# Designing a nanobody against 7,8-dihydroneopterin aldolase

Our starting design is a nanobody of 117 residues that lies against a largely helical face of its target, 7,8-dihydroneopterin aldolase from Lactobacillaceae. Every structure and binding effect here is computed, and none is measured.

Target sequence: MKIKLNDMQFHSYIGFYPAEREVGQDITVNLTLTLPDRPLETYLSDDLTQTVNYGDVYDLVTAMATAKNEIKLIETLAAQMIQAIHQQFPNEIEQINVRIKKHNLPINGILDSAEIELVG

Starting nanobody: QVQLQESGGGLVQAGGSLRLSCAASGSTLSDYPVGWYRQAPGKQRELVAVIARSASYIADSVKGRFTISRDNAKNTVYLQMDSLRPEDTAVYYCNAVDRGIRGEQYWGQGTQVTVSS

Predicted starting complex, target first:
Amino acid sequence: MKIKLNDMQFHSYIGFYPAEREVGQDITVNLTLTLPDRPLETYLSDDLTQTVNYGDVYDLVTAMATAKNEIKLIETLAAQMIQAIHQQFPNEIEQINVRIKKHNLPINGILDSAEIELVG
Amino acid sequence: QVQLQESGGGLVQAGGSLRLSCAASGSTLSDYPVGWYRQAPGKQRELVAVIARSASYIADSVKGRFTISRDNAKNTVYLQMDSLRPEDTAVYYCNAVDRGIRGEQYWGQGTQVTVSS
Repeated sequence: MKIKLNDMQFHSYIGFYPAEREVGQDITVNLTLTLPDRPLETYLSDDLTQTVNYGDVYDLVTAMATAKNEIKLIETLAAQMIQAIHQQFPNEIEQINVRIKKHNLPINGILDSAEIELVG
Repeated sequence: QVQLQESGGGLVQAGGSLRLSCAASGSTLSDYPVGWYRQAPGKQRELVAVIARSASYIADSVKGRFTISRDNAKNTVYLQMDSLRPEDTAVYYCNAVDRGIRGEQYWGQGTQVTVSS
């Protein structure tokens, strides 16, 4: 089973330069959680304990994305999200795919965003 | 507006314990992700722990020594700090993050923790 949190938008205070971190920038986060394959009957019980609560995942992502902890790289932010989610759901998630988009680039080109993708 | 006040900091010997409190007024903390941060002089501000409705996170640097908890009746978040080390010396801040469109943040003034050898 896969759980996807799509197009989560945050004002994030990450950046290589101090002024960039002070002002902040908008980012978009996409998350795919791959859970172990389970019989369909597992989900018929209507039991929250049989799945991952995506509300809890959203709250952890929010805390990491908006943290004012002087992080420079979106790769570091993605790694922290993966680590926090695995810590909350130990042995429940096989794989986490995180994609983070920056919309405000220092290059005045014809593109919507730059994106990193980290799997863990 | 949410207002946050940290307390419980002070001077403690290495190996000792402290409990920091982050008390809120103006709104209910259980509706917000609440984080604890620390910053030592000349160092980068570091995220230490997070608590949300039913989720929590503890940074690797303090995992096994620090615990985060919430008392909804007192509208307070706690950071229990055990087995303290001199490198834990810092100003500790709490914040709350609104889940709204902009993720507005509310910060306390900070409380000093000093761990002597």

We number each chain sequentially, without an antibody numbering scheme.

Let's begin with the binder's CDR2 loop. Its Ala52 rests on the target's Asp59, its Ala55 on Asp56, Leu60 and Gln88, and its Tyr57 on Met64, Gln83, Ala84 and Gln87. The loop's backbone hydrogen-bonds to the target's Gln87 and Gln88.

Around this, the binder's Arg53 and Arg99 form salt bridges with target Asp59, and its Arg102 forms one with target Asp26. The framework joins in too, with Tyr37, Gln44 and Trp107 meeting the target loop from Ala67 to Glu70. We make each variant from the best design so far and judge it against that design.

## A55G

We first remove the methyl group of the binder's Ala55, which sits against Asp56, Leu60 and Gln88 of the target. In the prediction, A55G seems strongly unfavorable to binding.

The variant has no reliable placement, so we cannot read new contacts. Glycine probably leaves a small space unfilled and makes CDR2 more flexible. We keep alanine.

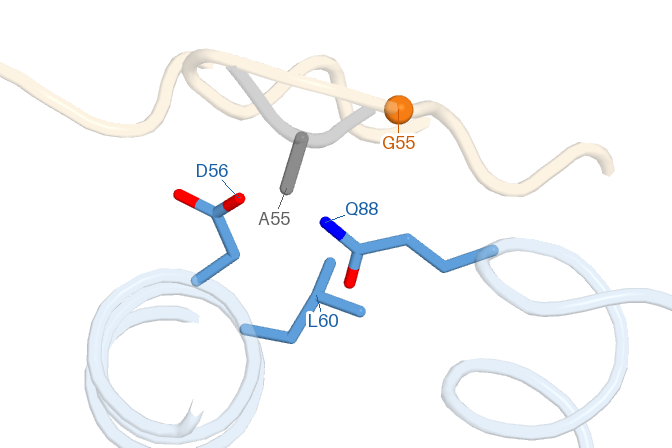
A55G beside target Asp56, Leu60 and Gln88, with the old side chain in gray, the new in orange and the target's residues in blue. Throughout, dashed lines are the polar contacts of just the one model drawn; the text counts only contacts that most of the models share.

## I101G

In the binder's CDR3, Ile101 only grazes the target's Gln9, and we replace it with glycine. Our calculations indicate that I101G favors complex formation.

The backbone of Gly101 now hydrogen-bonds to the backbone of target His11, on a strand. Shedding a branched side chain plausibly lets the loop bend close enough to make that bond. We carry I101G forward.

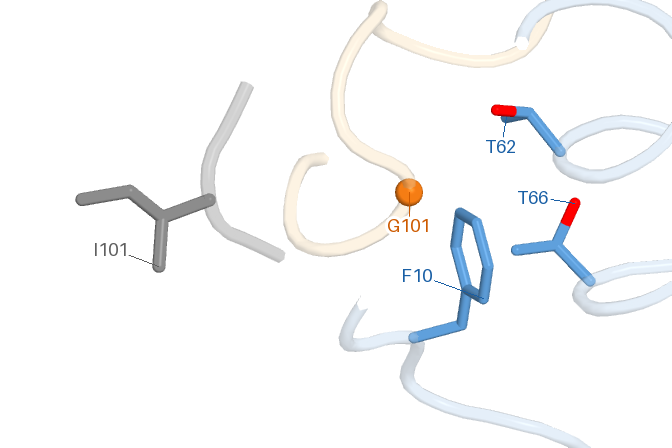
I101G with target Phe10, Thr62 and Thr66, the old binder superimposed on the new pose.

## S54Q/G100R

The binder's Ser54, which hydrogen-bonds to target Asp56 and through its backbone to Gln88, becomes glutamine. Its Gly100, brushing target Gln9, Phe10 and Tyr58, becomes arginine. Predicted affinity for S54Q/G100R falls below that of the best design so far.

Gln54 keeps only the backbone bond, and Arg100 finds no lasting partner, although the binder's Arg53 gains a salt bridge to target Asp59. We cannot divide the loss between the replacements, and we keep neither.

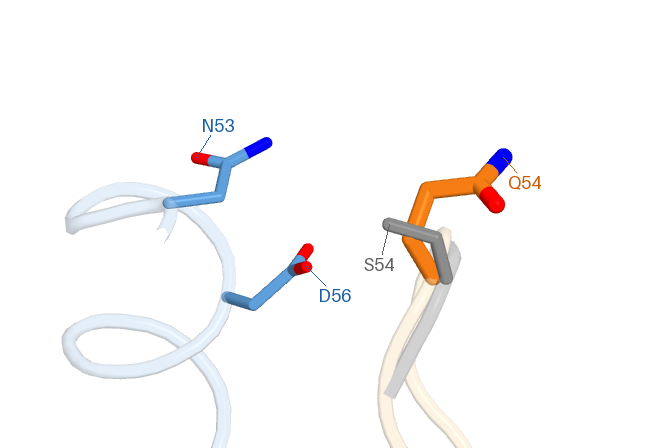
S54Q near target Asn53 and Asp56.

## Y57I

Now take Tyr57 in CDR2, which lies on the target's Met64, Ala84 and Gln87 and hydrogen-bonds to Gln83. With isoleucine there, modelled binding is greatly diminished.

No dependable arrangement of the complex emerges. Isoleucine is hydrophobic, but it probably cannot cover this helical surface as a broad, flat ring does. We discard it.

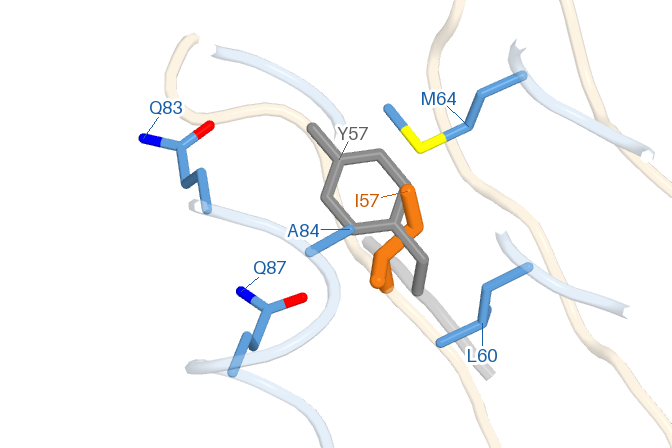
Y57I among target Leu60, Met64, Gln83, Ala84 and Gln87.

## Y57H/R99F

Here the same tyrosine becomes histidine, while CDR3's Arg99, salt-bridged to target Asp59, becomes phenylalanine. The model says Y57H/R99F weakens the interface severely.

Where the binder would sit is now uncertain. Histidine offers a smaller, more polar ring, and phenylalanine cannot pair with a carboxylate, so either or both could be responsible. Neither goes forward.

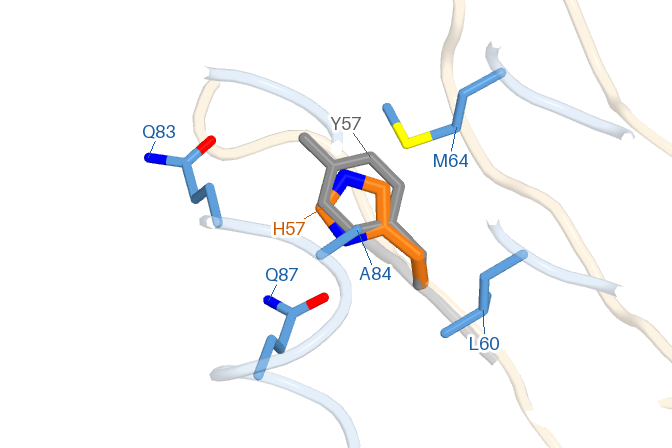
Y57H with target Leu60, Met64, Gln83, Ala84 and Gln87.

## S54A

Next we remove just the hydroxyl of the binder's Ser54, the group that bonds to target Asp56. S54A seems inconsequential for predicted binding.

Ala54 loses that bond but keeps its backbone bond to target Gln88. This suggests the hydroxyl adds little, perhaps because water serves the aspartate just as well. With nothing gained, we stay with serine.

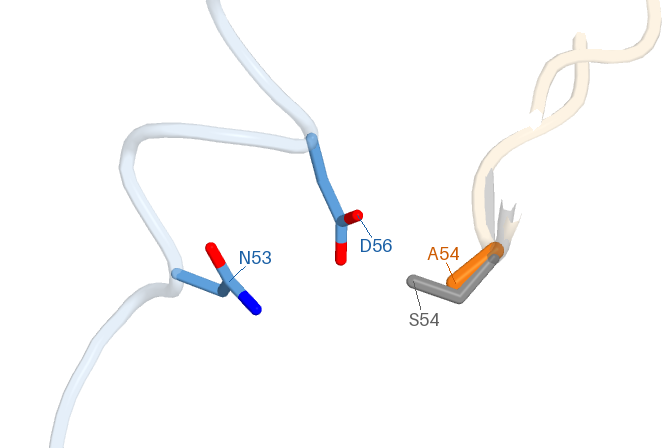
S54A beside target Asn53 and Asp56.

## G101D

The binder's Gly101, whose backbone pairs with that of target His11, becomes aspartate. Our calculations indicate that G101D disfavors complex formation.

Asp101 makes no persistent contact, and the binder's Val97 comes off target Thr66. Since neither isoleucine nor aspartate makes the backbone bond, the loop likely needs glycine's small size or flexibility here. Glycine stays.

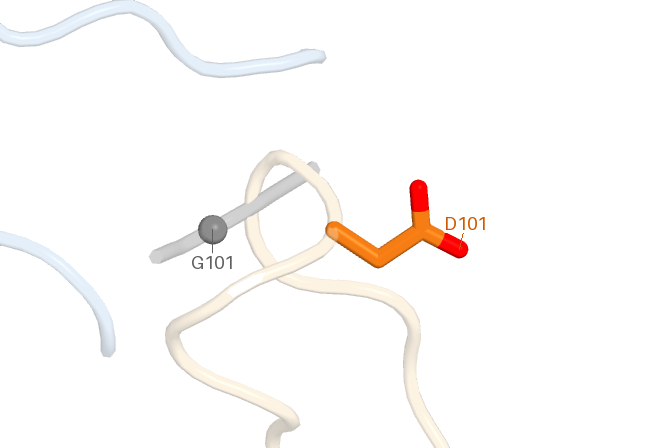
G101D, with the old binder overlaid on the new pose and no target residue near enough to draw.

## A55V

We return to the binder's Ala55, against target Asp56, Leu60 and Gln88, and enlarge it to valine. Expected affinity for A55V drops far below that of the best design so far.

Valine touches the same residues, but neighboring Ser54 loses its backbone bond to target Gln88. The extra bulk may push the loop out of position. With glycine also faring badly, the site looks sized for a methyl group, and we retain alanine.

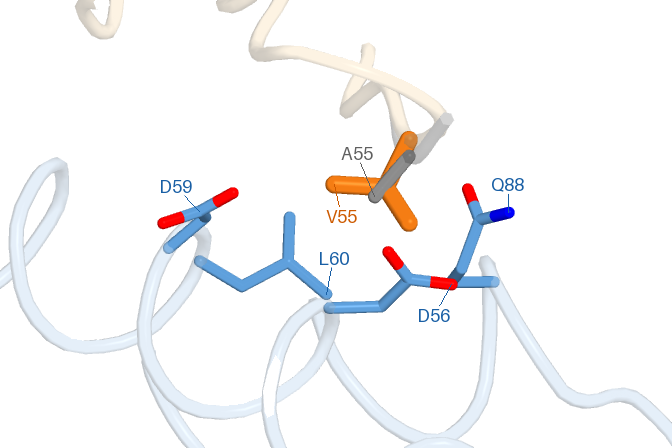
A55V against target Asp56, Asp59, Leu60 and Gln88.

## A52F/A55S

Within CDR2, Ala52, resting on target Asp59, becomes phenylalanine, and Ala55, on target Asp56, Leu60 and Gln88, becomes serine. In this variant, computed binding is sharply diminished.

We get no trustworthy pose to inspect. The ring may crowd the target helix, and the hydroxyl may be poorly suited to the target's nonpolar Leu60, but we cannot separate those effects. Both alanines remain.

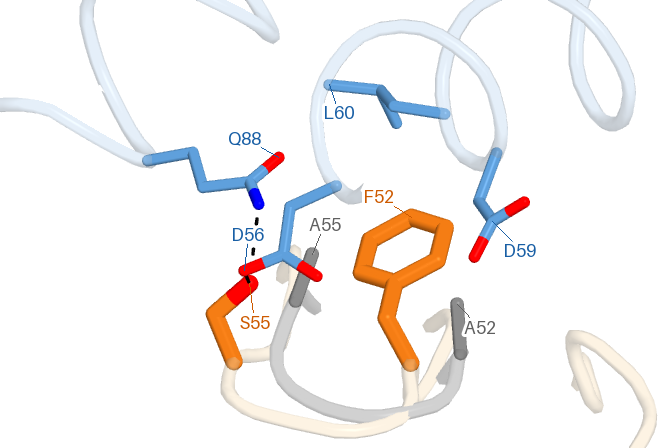
A52F/A55S with target Asp56, Asp59, Leu60 and Gln88.

## D98Q

In CDR3, Asp98 makes only glancing contact with target Thr62, and we exchange it for uncharged glutamine. The model says D98Q leaves the interface about as strong as before.

Gln98 has no consistent target partner, while the binder's Arg102 gains a salt bridge to target Asp26. Position 98 appears peripheral, and we leave it as aspartate.

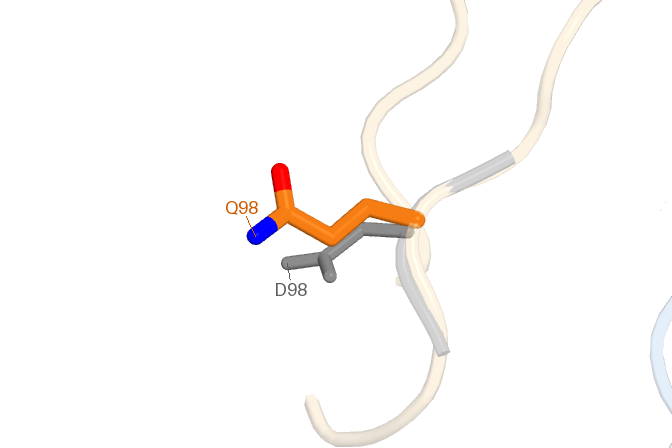
D98Q, with no target residue close enough to be shown.

## R53I/G101D

The binder's Arg53, by now only skimming target Asp59, becomes isoleucine, and its Gly101, bonded to target His11, again becomes aspartate. Predicted affinity for R53I/G101D is much lower than for the best design so far.

Ile53 still skims the same residue. The bond to target His11 disappears, as does the contact of binder Val97 with target Thr66, although the binder's Arg102 and Gln105 gain bonds to target Asp26 and Thr66, respectively. The loss exceeds that of G101D alone, so R53I probably adds a cost, perhaps by removing positive charge near an acidic patch. We drop both.

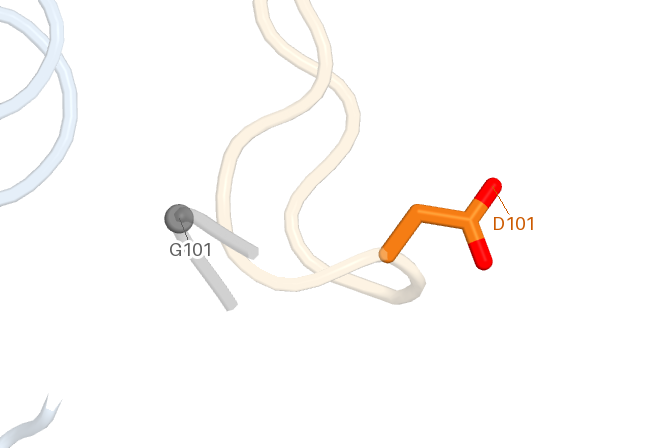
G101D, with the old binder laid over the new pose and no target residue within drawing distance.

## R99K

We now put lysine in place of the binder's Arg99, the salt-bridge partner of target Asp59. In this variant, predicted binding is essentially unchanged.

Lys99 preserves the bridge and also leans on target Tyr58. It seems that either long, positively charged side chain can serve. The best design so far keeps arginine.

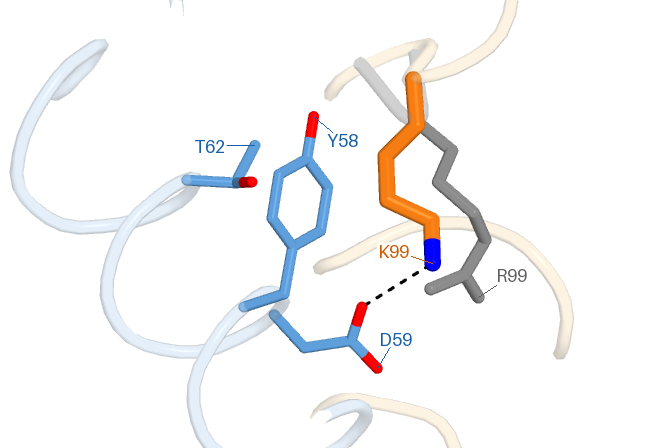
R99K near target Tyr58, Asp59 and Thr62.

## S56N/R102L

CDR2's Ser56, whose backbone bonds to target Gln88, becomes asparagine, and CDR3's Arg102, here just brushing target Gln9, becomes leucine. Our calculations indicate that S56N/R102L strongly disfavors complex formation.

Yet Asn56 keeps the backbone bond, Leu102 settles on target Phe10, and the binder's Arg53 gains a salt bridge to target Asp59. These contacts do not explain the result, and we cannot single out either replacement. We set both aside.

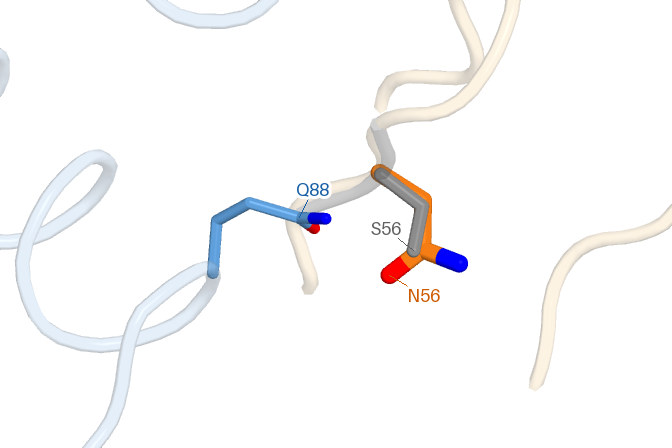
S56N beside target Gln88.

## A52K

The binder's Ala52 sits against target Asp59, and lysine brings an opposite charge to that spot. Computed affinity for A52K is far weaker than for the best design so far.

The binder cannot be placed with any certainty. A long side chain probably has no room here, whatever its charge, which would also fit the variant containing Phe52. We keep alanine.

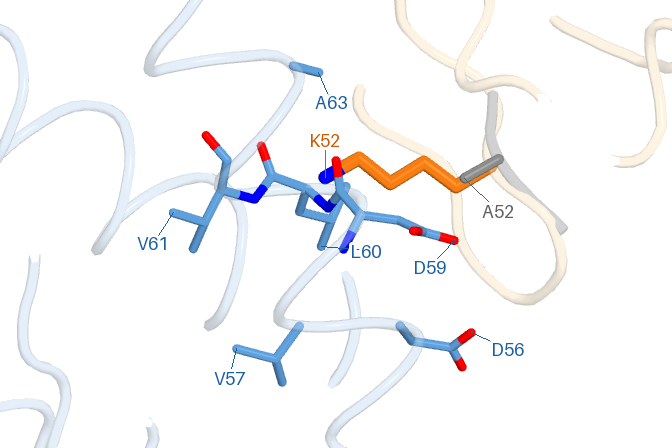
A52K laid onto the earlier design's pose, with target residues including Asp56, Asp59, Leu60 and Ala63.

## Y57W

The binder's Tyr57, lying across target Met64, Ala84 and Gln87 and bonded to Gln83, now becomes tryptophan. With Y57W, modelled binding is enhanced.

Trp57 covers the same patch, though without the hydrogen bond in this structure, and framework Arg45 gains a bond to the backbone of target Lys68. Together with the isoleucine and histidine variants, this suggests that the site rewards a broad aromatic surface. Y57W joins I101G in the best design so far.

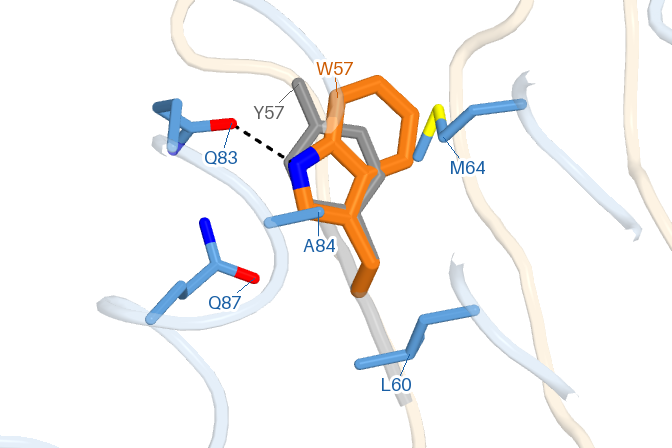
Y57W among target Leu60, Met64, Gln83, Ala84 and Gln87.

## I58V

Next door, the binder's Ile58 bonds through its backbone to target Gln87, and we shorten it to valine. The model says I58V weakens the interface.

That bond survives, but other contacts shift. The binder's Arg53 gains contacts with target Gly55, Asp56 and Asp59. Meanwhile its Arg45 and Ser54 lose their backbone bonds to target Glu70 and Gln88, and its Ala55 leaves target Leu60. Isoleucine may therefore help position CDR2, and we retain it.

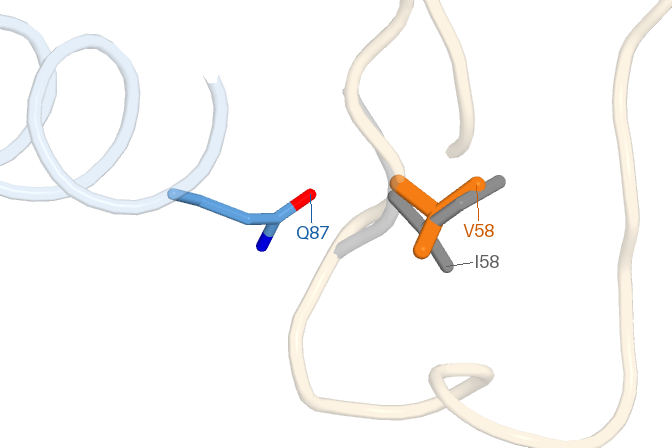
I58V beside target Gln87.

## P33I/G100R

In CDR1, Pro33 scarcely reaches target Asp59 and becomes isoleucine. In CDR3, Gly100, now without a stable target contact, becomes arginine. In the prediction, P33I/G100R seems favorable to binding.

Ile33 nestles against target Asp59, Thr62 and Ala63, while Arg100 only brushes target Gln9, Phe10 and Tyr58. The binder's Ala55 loses its contact with target Gln88. The added packing on the helix is a plausible reason for the gain, but no variant isolates either replacement. We carry both forward.

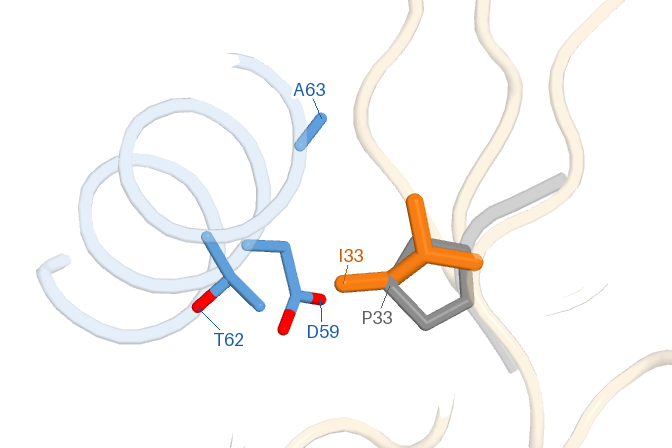
P33I against target Asp59, Thr62 and Ala63.

## P33I/Y57W/G100R/I101G together

The best design overall combines these four replacements. It is predicted to bind far better than the starting design, and its interface is modelled with confidence.

Final nanobody: QVQLQESGGGLVQAGGSLRLSCAASGSTLSDYIVGWYRQAPGKQRELVAVIARSASWIADSVKGRFTISRDNAKNTVYLQMDSLRPEDTAVYYCNAVDRRGRGEQYWGQGTQVTVSS

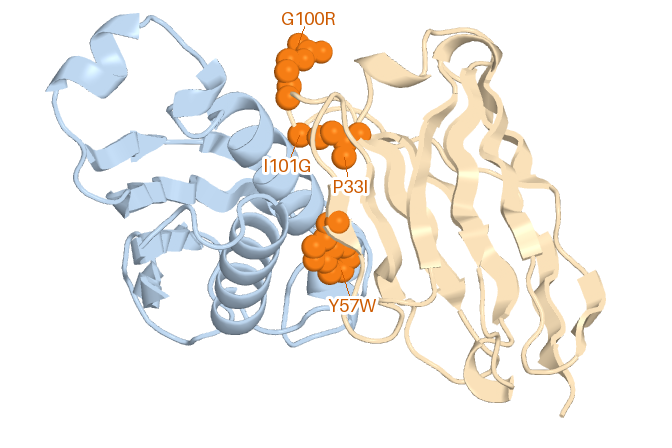
The whole final complex, with the target in pale blue, the binder in pale orange and the side chains changed from the start as orange spheres.

So what does this target want from a binder? The predictions favor a closely fitted CDR2, with alanine at positions 52 and 55 and a large aromatic at 57. Tryptophan does best among those tried, covering target Met64, Ala84 and Gln87 and, in the final structure, also bonding to Gln83. Isoleucine is preferred to valine at binder position 58, with the loop's backbone bonded to target Gln87 and Gln88.

In CDR3, they favor glycine at 101, where the backbone meets target His11, and accept arginine or lysine at 99, opposite target Asp59. The binder's Ile33 and Arg100 are favored as a pair, while its framework stays against the target loop around Lys68. There is some freedom at binder positions 54 and 98, which tolerate alanine and glutamine, respectively.

The predictions argue against bulk at binder position 52, growing or shrinking Ala55, giving up the ring at 57, and adding a side chain at 101. Removing the charge at 53 probably carries a cost too. Where CDR2 meets the helices, they suggest choosing a side chain for its fit before considering its charge.